# Reading a minibinder interface on a VapC toxin

The surface our binder covers combines a helical stretch, where arginines sit beside exposed hydrophobic side chains, with a loop that offers backbone for hydrogen bonding and leads into another helix. It belongs to a VapC family toxin from a type II toxin-antitoxin system of Niveispirillum.

The target sequence is: MSFVVDSSVVLTWLLPDEAREDLRPLFRRMTLSGAHAPILLRYEVTNVLVNAQRRSRIGAAYRQGAVADLEIMPIRYSVPLQSTSMARIAELAVTHGLTGYDAAYLALALDLGLPLASIDKQLLQVATLLGVPTL

The starting minibinder has 78 residues, with two helices joined by a loop: MSKKGKKSKKEKLLEKLDKKSEKAFNIAYDNWMEAMAKANAESKKADNEDSGAKLDVRQPYLALVELWEKEFEKLLAQ

Here is the predicted structure of the unmutated complex.
């Protein structure tokens, strides 16, 4: 069964120093069944990888490979969150004290009726409040 | 939905296959993550040397998938 994944989880799969044993099953699940994310994920992950290179956490060749892997991982990106979806994202963020970035993932999970995977405890608490299963 | 107190023969087979698939994934994942850590160390070293040399240091995600399939086939043959 598929799920919505945020950048925090994807980074545990791309950065060796962020690997988490409790998130390995989600990597297997993503590989078998695919995952979903807002298109925003691509930019968030890329930004973290760029900053990791700048801080010498990863090398340039490693960053190039990690970006290439993100492009081929079976993550389905939602581009057609129509203009009304931005208003919904803003309302979720304001109502629940979330960033707009976190609200985008939550809005997608609500729209697709899928579980949400994240390391962000506040985001998971809001998801649970709204009846979104968490992983 | 399983019946209370008993799993069907099909459900038991699927659980055994899933456990073997998970074991195979763990082998492939451990290999891939070890290779990734080594690749990162080599990539950082190349940056410091300013060599610009092309490094074949990173095992791509598809290699993980291929190794997973290979390890799963090994477990099925046992």
């Amino acid at each position: 069964m598929s799920f919505v994944v945020d950048s925090s989880v994807v980074l545990t799969w791309l950065l060796p120093d962020e690997a988490r044993e409790d998130l390995r099953p989600l990597f297997r699940r993503m590989t078998l069944s695919g995952a979903h994310a807002p298109i925003l994920l691509r930019y968030e992950v890329t930004n973290v990888l760029v900053n990791a290179q700048r801080r010498s956490r990863i090398g340039a060749a490693y960053r190039q490979g990690a970006v290439a892997d993100l492009e081929i991982m079976p993550i389905r990106y939602s581009v057609p969150l129509q203009s009304t979806s931005m208003a919904r994202i803003a309302e979720l963020a304001v109502t629940h004290g979330l960033t707009g970035y976190d609200a985008a993932y939550l809005a997608l999970a609500l729209d697709l009726g899928l579980p949400l995977a994240s390391i962000d405890k506040q985001l998971l608490q809001v998801a649970t409040l709204l009846g979104v299963p968490t992983l | 939905m399983s019946k209370k107190g008993k799993k069907s023969k099909k459900e038991k087979l699927l659980e055994k296959l899933d456990k073997k698939s998970e074991k195979a994934f763990n082998i492939a994942y451990d290999n891939w993550m070890e290779a990734m850590a080594k690749a990162n160390a080599e990539s950082k070293k190349a940056d410091n040397e300013d060599s610009g040399a092309k490094l074949d240091v990173r095992q791509p995600y598809l290699a993980l998938v291929e190794l997973w399939e290979k390890e799963f086939e090994k477990l099925l043959a046992q």

All structures and effects here come from prediction rather than measurement, and real binding may differ. Each mutant is compared with the parent sequence, meaning the best design so far.

## 1. G5S, D56T, W68F

If only improved binders are worth keeping, does G5S with D56T and W68F qualify? It does: predicted binding goes up. On the binder's second helix, Phe68 keeps tryptophan's packing against target Thr31 and Leu32 but gives up Arg28, while binder Phe25 gains Thr31. The smaller ring may fit better, though the loop substitutions, which make no lasting contact, could also contribute. This mutant becomes the parent sequence.

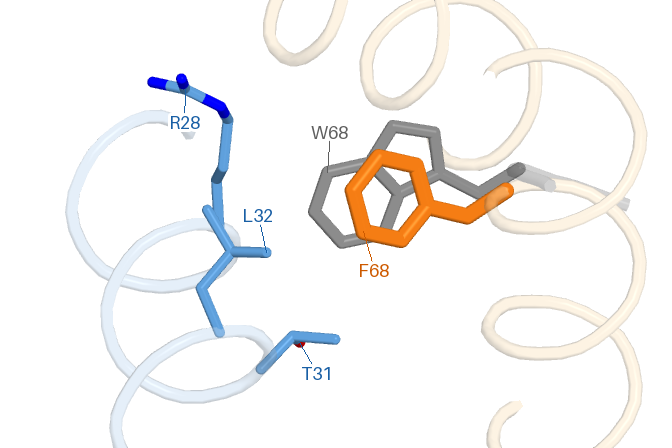
W68F beside target Arg28, Thr31 and Leu32, with the old side chain gray, the new one orange and the target blue. Here and below, any dashes link polar atoms that lie close in one sampled model; the discussion ignores those that don't recur across predictions.

## 2. N26W, S43F, K44S

Does binding rise after N26W, S43F and K44S? No, it is predicted to fall sharply, and no reliable complex emerges. In the parent's first helix, Asn26 hydrogen-bonds to target Arg24, Ser43 bonds to the backbone of target Ala60 through Tyr62, and Lys44 rests on target Ile58. Phenylalanine cannot replace serine's hydroxyl, which is one plausible cause.

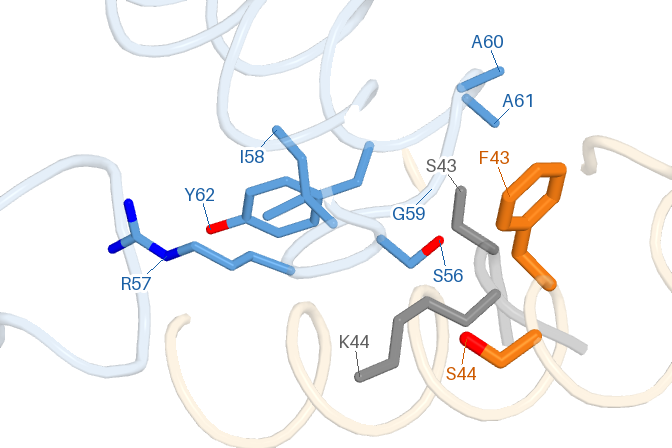
S43F and K44S, overlaid on the parent's pose, beside target Ser56 through Tyr62.

## 3. E22R, Y29H, R58Y

Would E22R, Y29H and R58Y make binding weaker or stronger? Much weaker, the prediction suggests, leaving the binder's position uncertain. Binder Glu22 lies against target Arg28, where another arginine could be repelled. Histidine also shrinks the ring that binder Tyr29 lays on target Arg24 and Phe27, and Arg58 normally touches target Gly65. Any of these changes could matter.

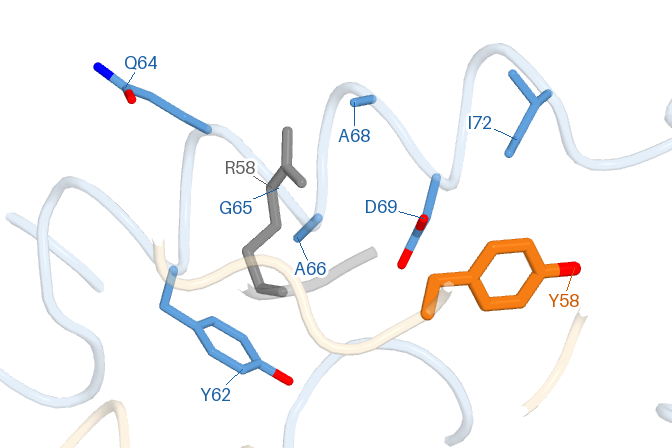
R58Y, overlaid on the parent's pose, near target Tyr62, Gly65 and Asp69.

## 4. N26D, D30N, L64M

Is it true that the N26D, D30N, L64M mutant binds about as well as its parent? True, as modelled. The salt bridge to target Arg24 moves from binder position 30 to 26, and Asn30 supplies a hydrogen bond, so the exchanges plausibly compensate. Met64 covers target Phe27 as leucine does. The parent stays.

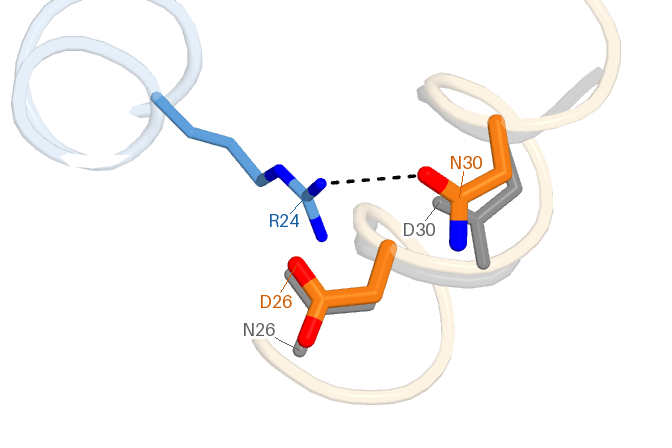
N26D and D30N beside target Arg24.

## 5. S21D, Y29D, D47T

Tighter or looser after S21D, Y29D and D47T? Far looser, we expect, as the model finds no dependable arrangement. In the parent, Ser21 hydrogen-bonds to target Arg28, and Asp47 to the backbone of target Ala60. Trading Tyr29's ring for a short carboxylate beside target Phe27 looks costly, but is not tested alone.

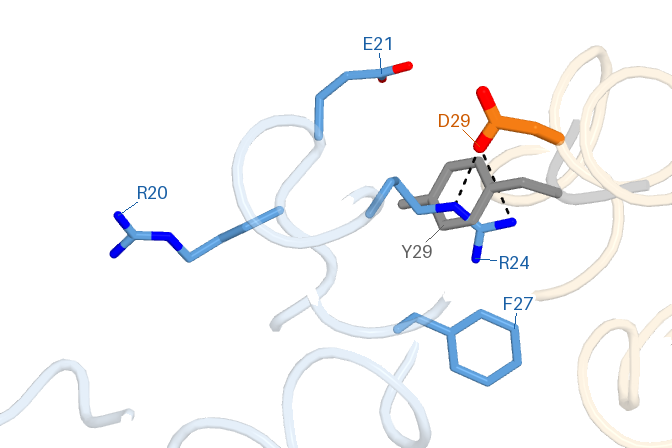
Y29D near target Arg20, Glu21, Arg24 and Phe27.

## 6. F25Y

Is complex formation favoured or disfavoured by F25Y? Strongly disfavoured in the prediction. Phe25, on the binder's first helix, nestles among target Arg24, Phe27, Arg28 and Thr31. Tyrosine gains a hydrogen bond to Arg28's backbone but loses its packing on Arg24 and Thr31, and binder Phe68 leaves target Thr31 and Leu32. The added hydroxyl apparently disturbs a snug hydrophobic cluster.

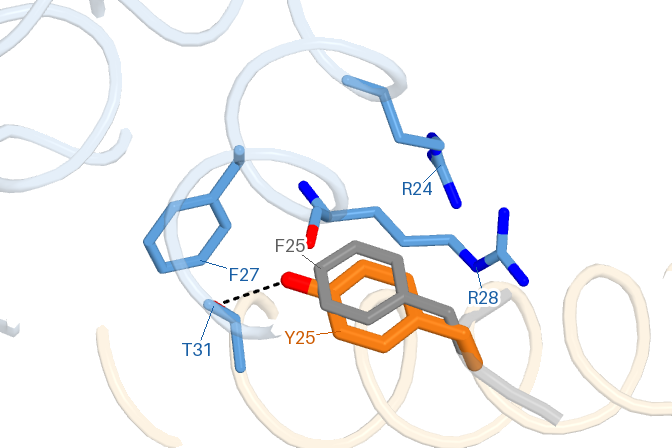
F25Y among target Arg24, Phe27, Arg28 and Thr31.

## 7. K20L, N40E, V57P

Does K20L with N40E and V57P earn a place by improving binding? It doesn't; predicted binding is flat. Binder positions 20 and 57 make no persistent contact. Glu40 loses asparagine's hydrogen bonds to the backbone of target Arg57 and Gly59 and approaches the like-charged Asp17. It keeps target Ile58 and Tyr62 and adds Pro16, which perhaps offsets the cost.

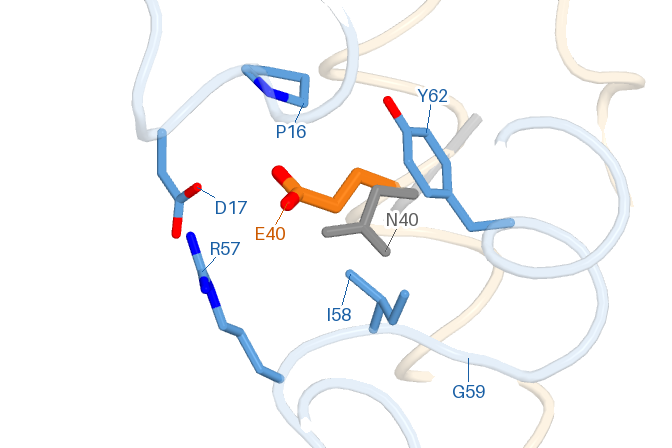
N40E near target Pro16, Asp17, Ile58 and Tyr62.

## 8. Y29R, D30E, F68L

Will binding rise with Y29R, D30E and F68L? No, computed binding drops steeply, with no trustworthy placement. Arg29 would put positive charge where tyrosine packs against target Arg24. The other substitutions lengthen that arginine's salt-bridge partner and remove the ring on target Thr31 and Leu32, so the blame cannot be assigned.

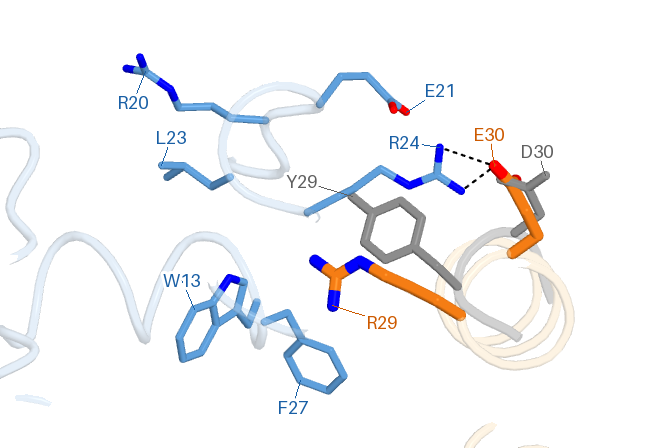
Y29R and D30E near target Glu21, Arg24 and Phe27.

## 9. R58Y

Would R58Y alone bind more weakly or more strongly? Much more weakly, by prediction. The pose shifts, and this binder loop residue moves from target Gly65 to Phe27, Met30, Ile72, Met73 and Pro74, the patch that Tyr61 occupies in the parent. Binder Asn40 and Ser43 lose backbone hydrogen bonds to the target. The new ring may be competing for an already filled site.

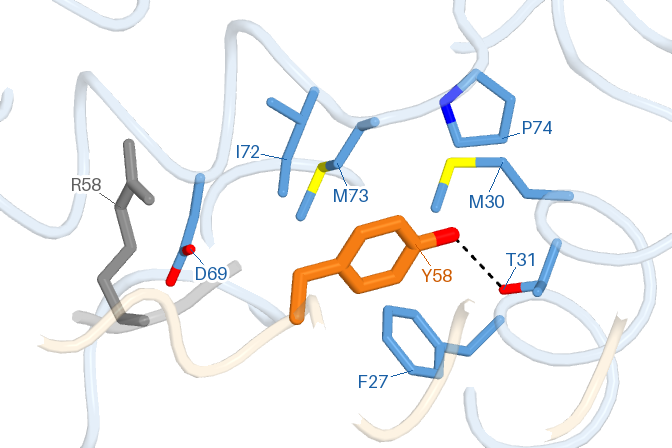
R58Y, with the parent overlaid on the new pose, near target Phe27, Met30, Ile72 and Pro74.

## 10. D30A, M36A, Y61I

True or false: D30A, M36A and Y61I leave binding about equal? False; modelled binding is far worse. On the binder's second helix, Ile61 retains target Asp69 and Met73 but loses tyrosine's hydrogen bond to Thr31 and its packing on Phe27, Met30, Ile72 and Pro74. Ala30 abandons the salt bridge to target Arg24, and Ala36 only grazes the surface that methionine covers. These losses probably add up.

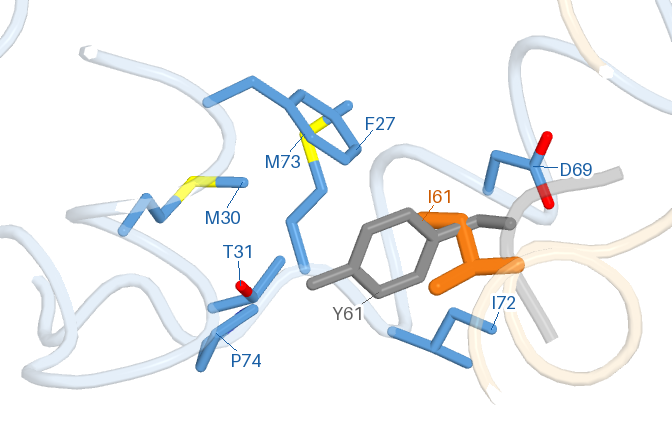
Y61I beside target Phe27, Met30, Thr31, Asp69 and Ile72 through Pro74.

## 11. N40Q, Q59S, L62K

Do N40Q, Q59S and L62K tighten binding or loosen it? Neither, really, according to the model. Binder Gln40 trades the backbone hydrogen bonds for one to target Asp17, while keeping Ile58 and Tyr62. Ser59, like glutamine, only brushes target Asp69, and Lys62 loses most of leucine's contact with target Ile72. These positions seem forgiving.

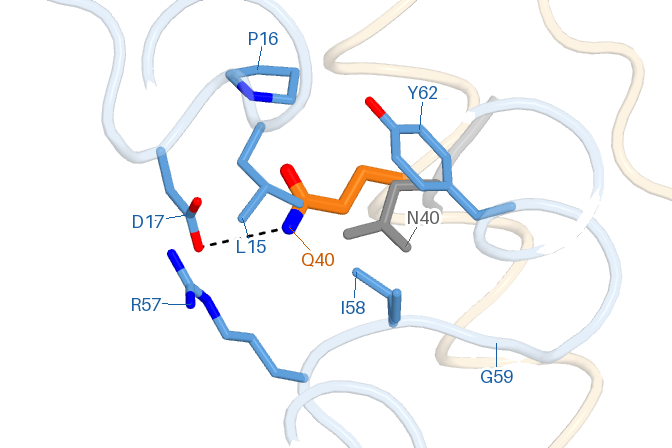
N40Q near target Asp17, Ile58 and Tyr62.

## 12. F25D

Does F25D favour or disfavour the complex? It is predicted to disfavour it heavily, and no convincing bound structure appears. Target Arg24 and Arg28 might seem to invite an acid, but aspartate cannot replace the ring's packing on them, Phe27 and Thr31. Nonpolar shape seems to count for more here than charge.

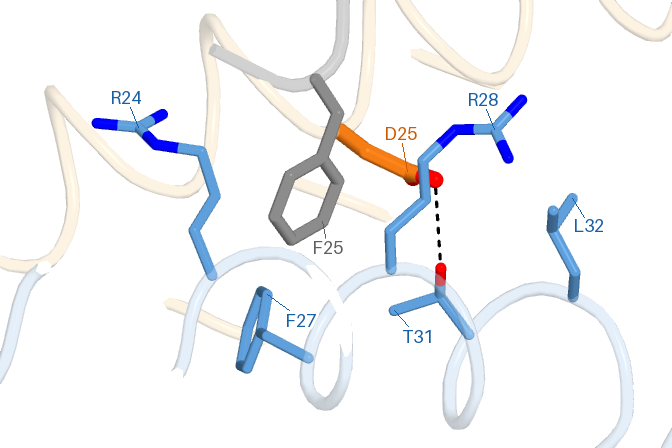
F25D near target Arg24, Phe27, Arg28 and Thr31.

## 13. N40S

If we keep only gains in binding, does N40S make the cut? It doesn't; expected binding is level. Serine gives up the hydrogen bonds to the target loop and the contact with Ile58, resting on Pro16 and Tyr62. With this substitution isolated, binder Asn40's hydrogen bonds appear dispensable.

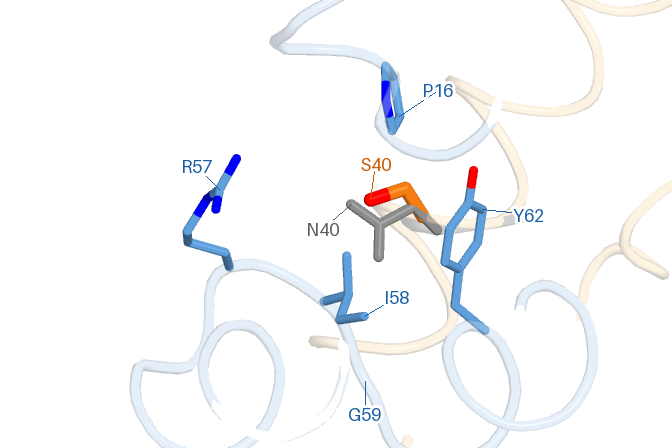
N40S near target Pro16, Ile58 and Tyr62.

## 14. R58M

Does binding go up with R58M? No, it falls a long way in the prediction. The pose shifts as methionine leaves target Gly65 for Phe27, Asp69, Ile72 and Met73, and binder Phe25 loses target Arg24, Phe27 and Thr31. Like tyrosine, a more hydrophobic residue here seems to pull the binder out of register.

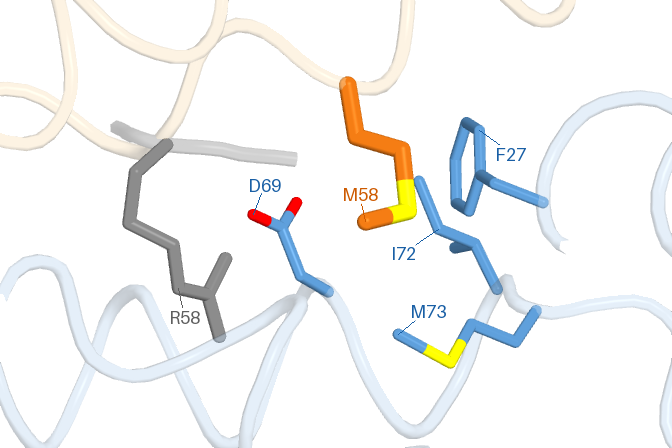
R58M, with the parent overlaid on the new pose, near target Phe27, Asp69, Ile72 and Met73.

## 15. E69K

Should we expect E69K to weaken or strengthen binding? Strengthen it, most likely. Neither glutamate nor lysine at this position on the binder's second helix holds a contact, so the cause is unclear. Elsewhere, binder Leu55, Val57 and Gln59 gain packing on target Ala61, Gln64 and Ala68 respectively, while Arg58 leaves Gly65, suggesting an indirect adjustment of the loop. This mutant becomes the parent sequence.

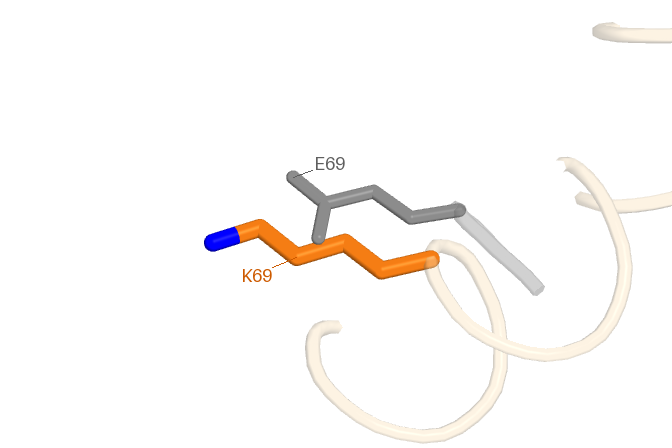
E69K, with no target residue close enough to be drawn.

## 16. D18E, S21Q, F25K

Is the D18E, S21Q, F25K mutant about equal to its parent? No, it is predicted to bind far worse, with no well-defined pose. Binder Asp18 and Ser21 hold target Arg28 through a salt bridge and hydrogen bonds, which longer side chains might misalign. Lys25 replaces the ring with positive charge beside that arginine, and the earlier substitutions at 25 make it a likely culprit.

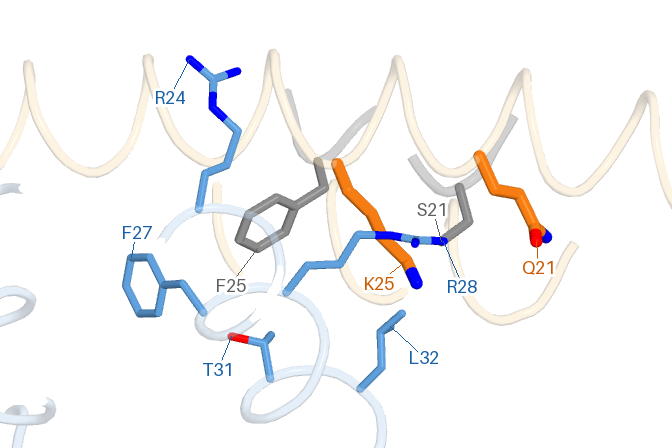
F25K and S21Q, overlaid on the parent's pose, near target Arg24, Phe27 and Arg28.

## 17. L55Y

Is binding tighter or looser with L55Y? Much looser, as computed. In the binder's loop, tyrosine touches target Ala61 just as leucine does, but binder Met33, Val57 and Tyr61 lose target Ala19, Gln64 and Met30 respectively. The larger ring may unsettle the fit, though these contacts hardly explain so large a drop.

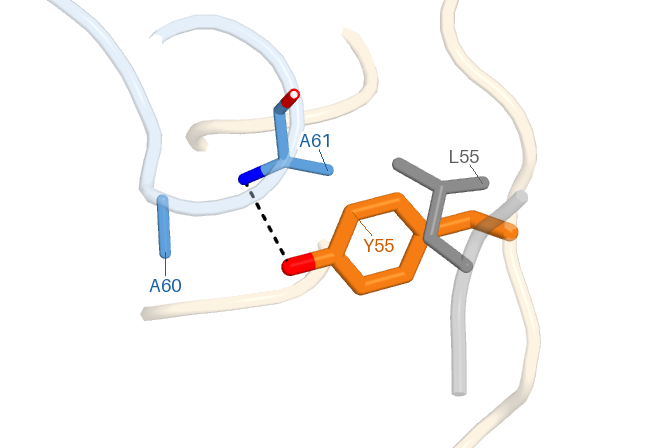
L55Y beside target Ala60 and Ala61.

## What this target wants

The best design comes from mutant 15 and carries G5S, D56T, W68F and E69K. It is predicted to bind far better than the start, with a confidently modelled interface.

Its sequence is: MSKKSKKSKKEKLLEKLDKKSEKAFNIAYDNWMEAMAKANAESKKADNEDSGAKLTVRQPYLALVELFKKEFEKLLAQ

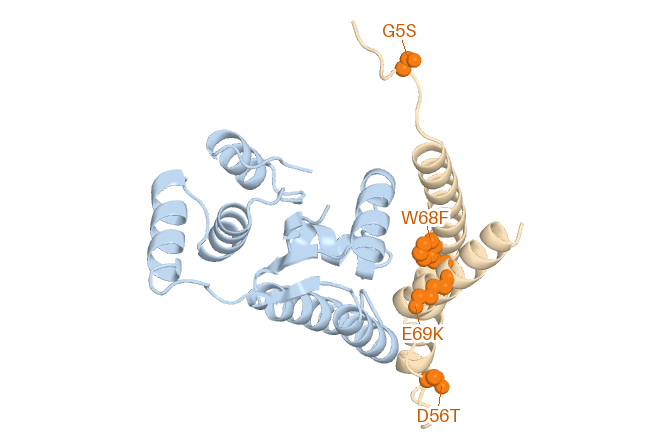
The final complex, with the target pale blue, the binder pale orange and side chains that differ from the start as orange spheres.

The predictions favor aromatic packing around target Phe27, Thr31 and Leu32. The clearest requirement is binder Phe25, where even tyrosine is costly. Tyr29, Tyr61 and Phe68 complete the cover, though they are only ever changed alongside other positions.

Around those rings, the favored designs give the target's arginines acidic and polar partners: Asp18 and Ser21 for Arg28, and an aspartate and asparagine at binder positions 26 and 30, in either order, for Arg24. Binder Ser43 and Asp47 bond to target backbone around Ala60, while position 40 accepts several polar residues.

The predictions also favor Leu55, Arg58 and Lys69 in the binder, although the last two make no steady contact in the final complex. They argue against a hydroxyl or charge at 25, tyrosine at 55, and hydrophobic residues at 58 that can stray into Tyr61's site.